A surface that mixes exposed hydrophobic side chains with charged ones poses a double problem: a binder must cover the greasy groups while leaving the polar groups either in water or with suitable partners. The target here, a polymerase nucleotidyl transferase domain-containing protein from Pseudomonadota, presented such a surface on helices and a neighboring loop. The binder was a nanobody (VHH). Every structure described was predicted, and every verdict on binding was computed from those structures rather than measured.

Target sequence: MNRTEAINRLKQHADAVKDMGATALYLFGSTARNDARASSDLDLFIDYDPAKRFSLIDLVSIKQFLEENLAMTVDVTTRNSLHPMLRSDIEQSAVRVF

Starting nanobody: EVQLLESGGGEVQPGGSLRLSCAASGFTVSDNPMSWYRQAPGKQREWVSVIRRAGVTAYAESVKGRFTISRDNAKNTLYLQMSSLRAEDTAVYYCAKTEGYSNSEDNYWGQGTLVTVKP

Residues are numbered sequentially along each chain, without an antibody numbering scheme. In the starting model, framework residue W47 lay against target I57 and V60, and framework K64 against target Q64. From CDR2, R52 reached target M20, D58 and S61, V56 met target F65, A58 rested on target S61, and the backbone of Y59 hydrogen-bonded to target Q64. CDR3 made contact through Y101, S102 and D106. Each design made one replacement in the parent sequence, meaning the best nanobody up to that point.

## Design 1: Y101->F

The replacement Y101->F removed the hydroxyl from a CDR3 ring that lay against target M20, G21 and K52. The design came out level with the parent sequence in the prediction and was not kept. Phenylalanine touched the same three residues, suggesting that the hydroxyl added little.

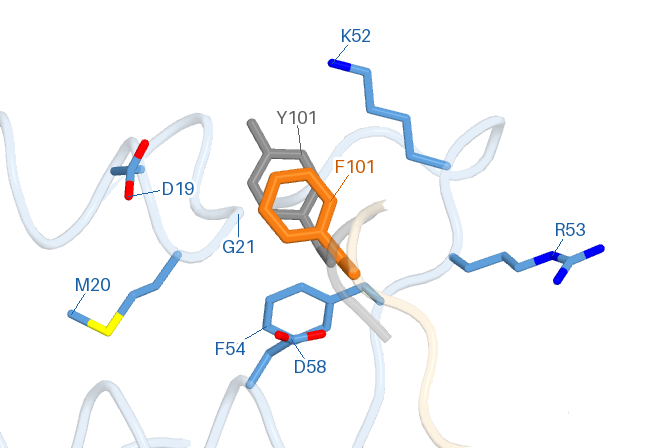
Y101->F near target M20, G21 and K52, with the old side chain in gray, the new one in orange and target residues in blue. These views use one predicted model apiece and draw its polar contacts as dashes; a bond that most other predictions lack is treated as absent in the text.

## Design 2: D106->E

D106 in CDR3 formed a salt bridge with target R53, and D106->E lengthened the acid by one carbon. By the model, binding was about as likely as before, so aspartate stayed. Glutamate made no lasting contact with the target, which implied that the bridge was dispensable.

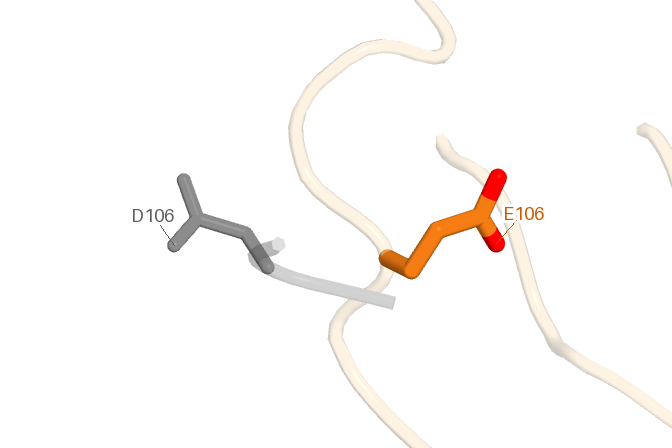
D106->E, with the old binder laid onto the new pose and no target residue close enough to draw.

## Design 3: E105->H

E105->H put an imidazole ring in place of a CDR3 acid that had no stable partner on the target. The prediction hardly moved, and the parent sequence stood. Histidine found no partner either, probably remaining in solvent.

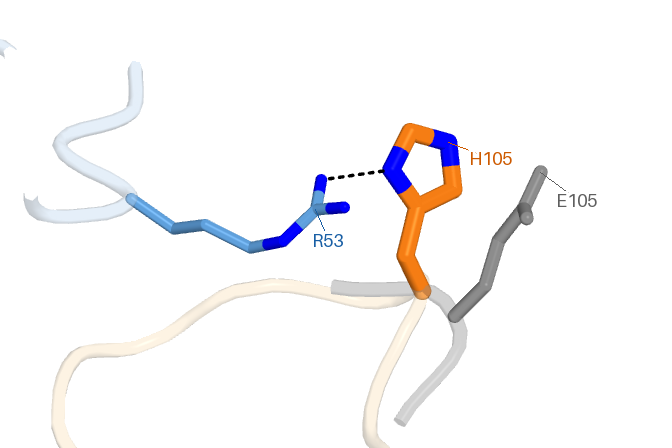
E105->H, shown with target R53.

## Design 4: R52->V

Binder R52 lay against target M20, formed a salt bridge with target D58 and hydrogen-bonded to target S61. R52->V exchanged it for a short, branched hydrocarbon. This design came out far behind in the prediction and was discarded. The model could not place the nanobody with confidence. Valine probably lacked both the reach to fill this space and a polar group to satisfy target D58 and S61.

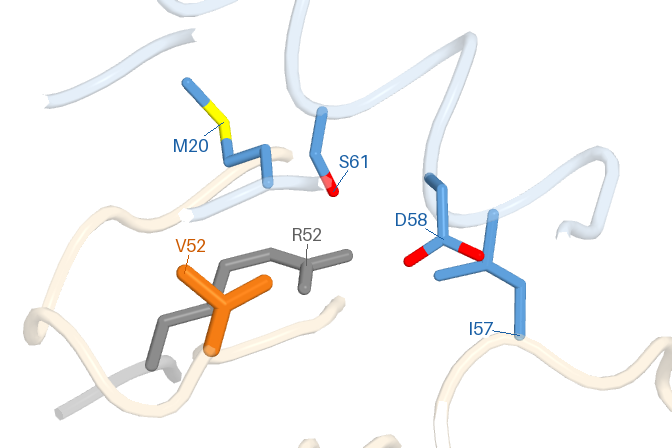
R52->V among target M20, I57, D58 and S61.

## Design 5: Y101->S

Y101->S removed the whole ring that had covered target M20, G21 and K52. The design was neither more nor less likely to bind, by the model, and tyrosine was retained. Serine only grazed target D58. The ring's contacts apparently contributed little, a reminder that a residue can touch the target without being needed.

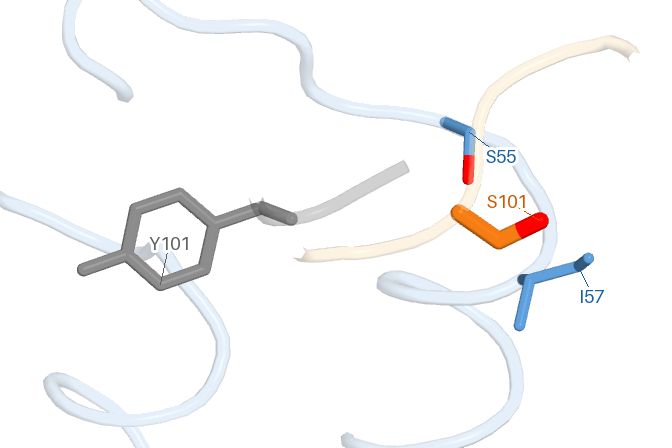
Y101->S with target S55 and I57, the old binder laid onto the new pose.

## Design 6: N103->Q

N103 in CDR3 had no persistent target contact, and N103->Q extended its amide by one carbon. The predicted result was a near tie, leaving the parent sequence unchanged. Glutamine brushed target R53, while the salt bridge from binder D106 to that arginine disappeared, again at no evident cost.

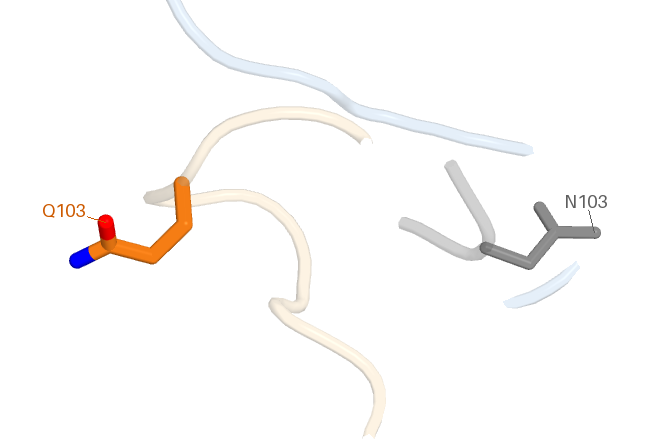
N103->Q, with the old binder superimposed on the new pose and no target residue near enough to show.

## Design 7: S102->R

S102->R placed a long, positively charged side chain where a CDR3 serine had rested against target R53. By the model, this design was less likely to bind, and it was dropped. No reliable pose emerged, so the cause was uncertain, but repulsion between the two arginines was a plausible one.

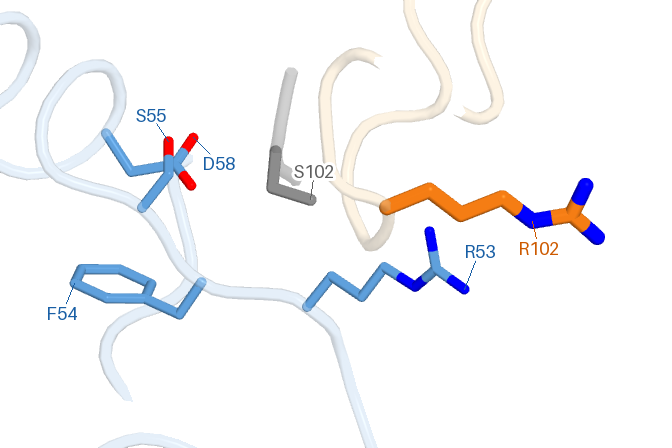
S102->R laid onto the earlier design's pose, beside target R53, F54, S55 and D58.

## Design 8: S102->Q

S102->Q replaced the same serine, next to target R53, with a neutral amide. It finished about even with the parent sequence in the prediction and was not adopted. Glutamine held no steady contact, although binder Y101 gained a hydrogen bond to the backbone of target G21. Serine itself thus seemed unnecessary, and arginine's penalty more likely came from its charge or greater size.

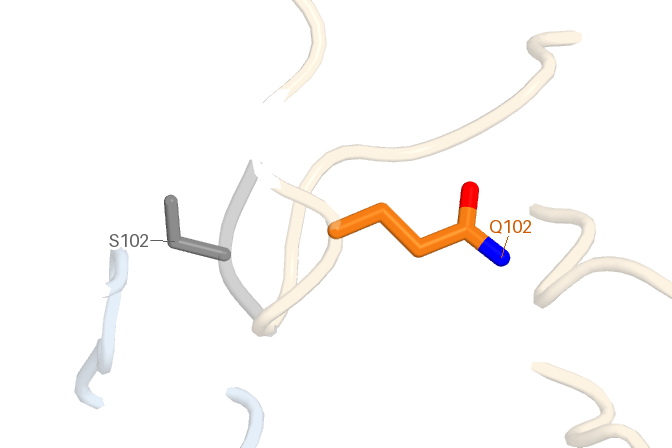
S102->Q, with the old binder laid onto the new pose and no target residue within drawing distance.

## Design 9: A58->L

The methyl group of binder A58 sat against S61 on a target helix, and A58->L added three carbons to it. The model judged the design far less likely to bind, so alanine remained. No trustworthy arrangement of the complex was found. The likely explanation was crowding, with CDR2 too close to the helix to admit leucine.

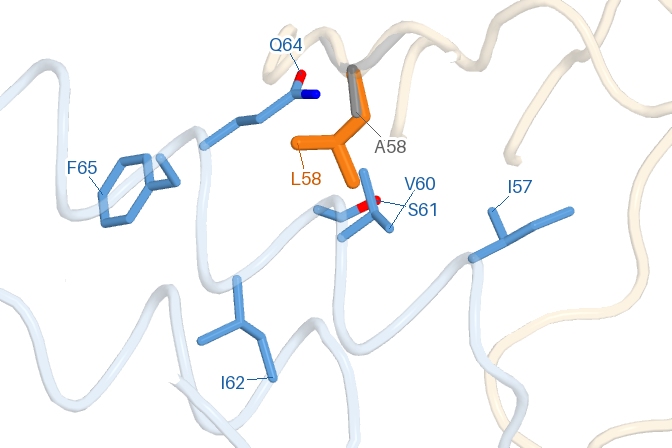
A58->L laid onto the earlier design's pose, with target I57, V60, S61, Q64 and F65.

## Design 10: E105->D

E105->D shortened a CDR3 acid that had no regular contact with the target. Predicted binding was essentially unchanged, and the replacement was not carried forward. Aspartate lay against target R53 and formed a salt bridge with it, but binder D106 lost its own. One acid appeared simply to have taken over from another.

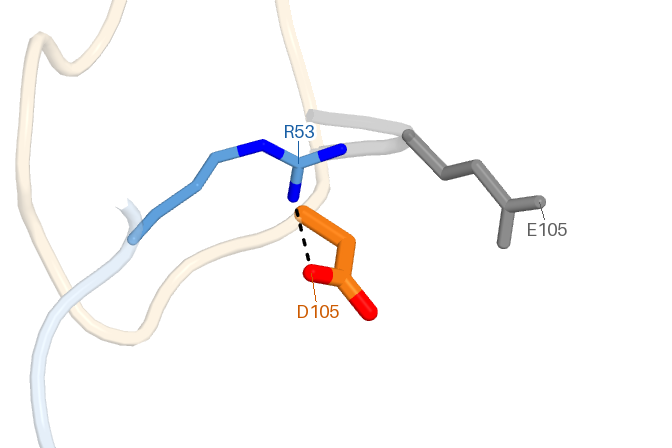
E105->D beside target R53.

## Design 11: A58->H

A58->H substituted a flat, polar ring for the alanine that touched target S61. In the prediction it fell far behind the parent sequence, which was retained. Once more the model settled on no dependable pose. Leucine and histidine differ in polarity but are both much larger than alanine, so size was the probable common cause.

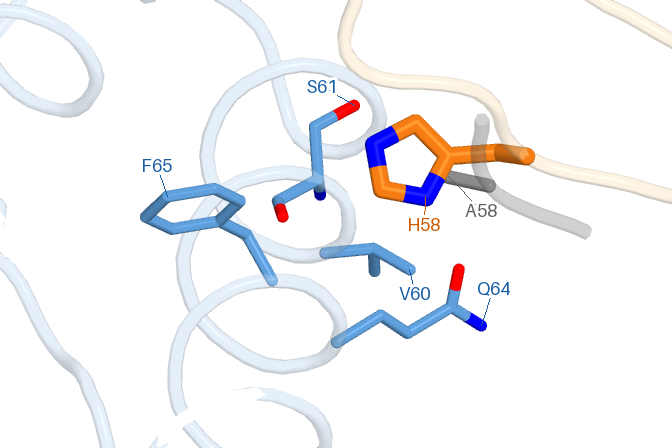
A58->H with target V60, S61, Q64 and F65.

## Design 12: S104->N

S104 in CDR3 made no sustained target contact, and S104->N exchanged its hydroxyl for an amide. The design came out neither ahead nor behind in the prediction, and serine stayed. Asparagine was equally unengaged, as expected of a position facing water.

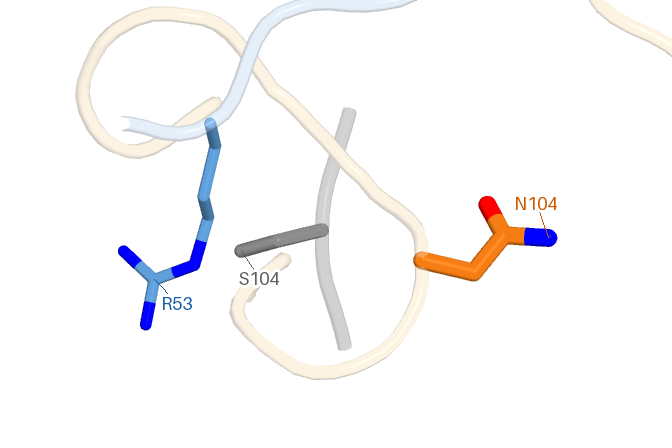
S104->N, shown with target R53.

## Design 13: A54->L

A54->L enlarged a CDR2 alanine that had no consistent contact with the target. This design came out ahead in the prediction and became the parent sequence. Leucine reached target A16 and D19, probably burying helical surface that alanine was too short to cover. The same exchange had been very costly at binder position 58, and the difference seemed to lie in the room available.

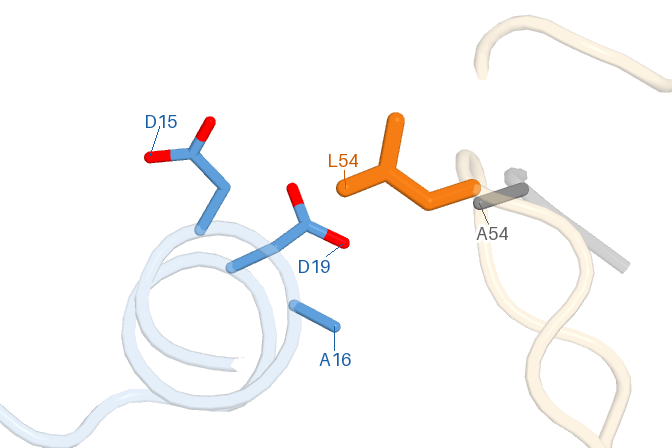
A54->L beside target D15, A16 and D19.

## Design 14: E105->G

In the parent sequence, now carrying L54, binder E105 just brushed target R53. E105->G removed its side chain altogether. The likelihood of binding stayed about the same, by the model, and the replacement was set aside. Glycine had no lasting target contact, suggesting that the glancing touch had been worth little.

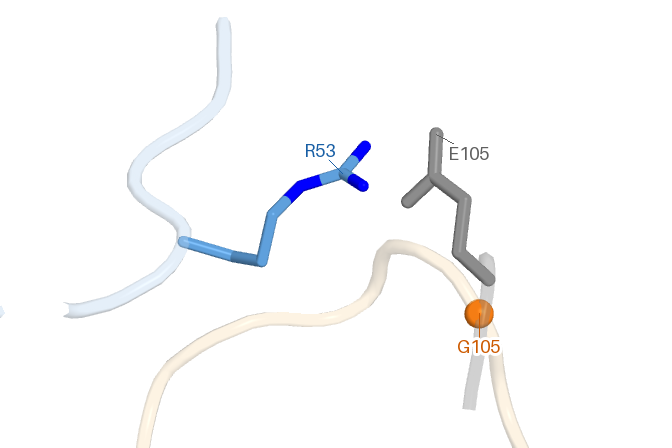
E105->G, shown with target R53.

## Design 15: E105->D

E105->D was tried again, now alongside L54, shortening the glutamate that grazed target R53. The prediction placed it level with the parent sequence, so glutamate remained. This time aspartate did not engage the target steadily, which suggested that its earlier salt bridge had been an easily broken pairing.

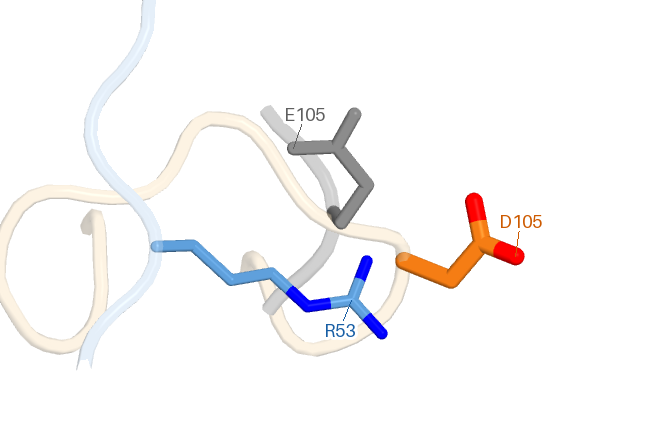
E105->D with target R53.

## Design 16: R52->Y

Binder R52 lay against target M20 and D58, with a salt bridge to D58 and a hydrogen bond to target S61. R52->Y replaced it with a neutral phenol. The design came out far ahead in the prediction and became the parent sequence, keeping L54.

Tyrosine rested against target M20 and S61 and hydrogen-bonded to both target D58 and S61. Nearby, the backbone at binder R53 and L54 gained hydrogen bonds to target D19, and L54 gained contact with target D15. A positive charge at binder position 52 was therefore not required. Taken with valine, the result suggested a need for reach and hydrogen bonding, which tyrosine supplied with a more rigid side chain. It may also have let CDR2 settle closer to target D19.

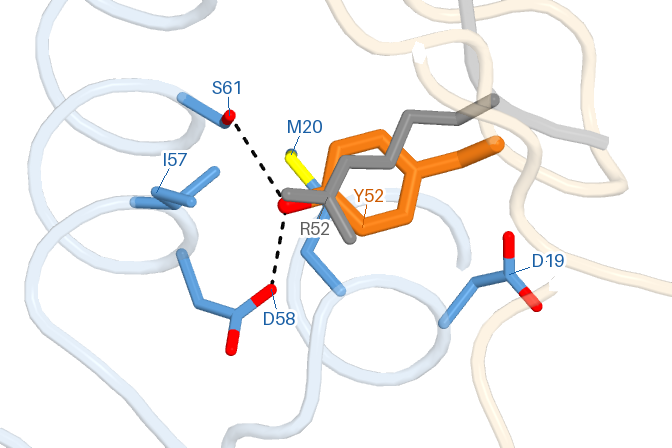
R52->Y among target D19, M20, I57, D58 and S61.

## Design 17: S104->Q

Binder S104 now made marginal contact with target R53, and S104->Q put a longer amide in its place. The model rated binding about equally likely, and the parent sequence was kept. Glutamine formed no stable contact, so its added length apparently had nothing to act on.

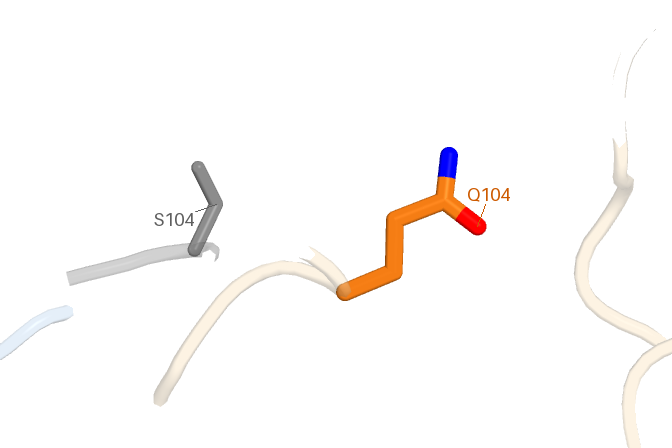
S104->Q, with the old binder laid onto the new pose and no target residue close enough to appear.

## The resulting nanobody

The best sequence overall was design 16, which carried A54->L and R52->Y and was far more likely to bind than the starting nanobody, by the model. Its interface was predicted with confidence.

Final sequence: EVQLLESGGGEVQPGGSLRLSCAASGFTVSDNPMSWYRQAPGKQREWVSVIYRLGVTAYAESVKGRFTISRDNAKNTLYLQMSSLRAEDTAVYYCAKTEGYSNSEDNYWGQGTLVTVKP

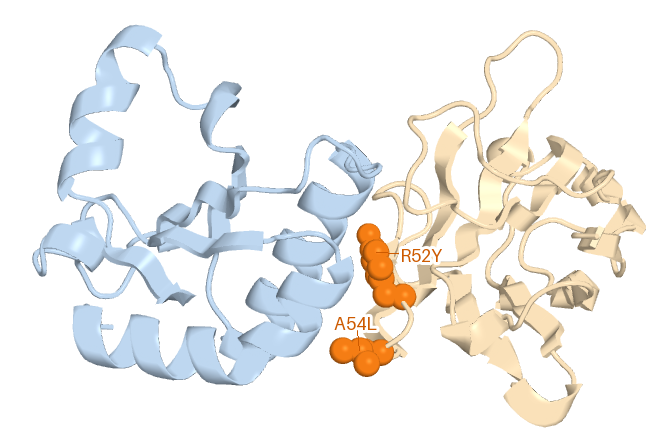
The whole final complex, with the target in pale blue, the binder in pale orange and the side chains from R52->Y and A54->L as orange spheres.

The predictions favored an interface carried by CDR2. At binder position 52 they preferred tyrosine, whose ring covered target M20 while its hydroxyl could pair with target D58 and S61. At position 54 they preferred leucine to alanine, lying along target D15 and D19. That D19 also received hydrogen bonds from the CDR2 backbone and a salt bridge from binder R53. At binder position 58, against target S61, they favored keeping the small alanine.

Around this core, binder W47 covered target I57 and V60, binder V56 met target M20 and F65, and binder Y59 and K64 engaged target Q64. None of these was replaced, so their preferences remained untested.

CDR3 tolerated most replacements and rewarded none. Its contacts shifted between models, and in the final one it met target R53 through binder T98 and N107. The choices to avoid, by these predictions, were a short nonpolar side chain at binder position 52, a bulky one at 58 and arginine at 102.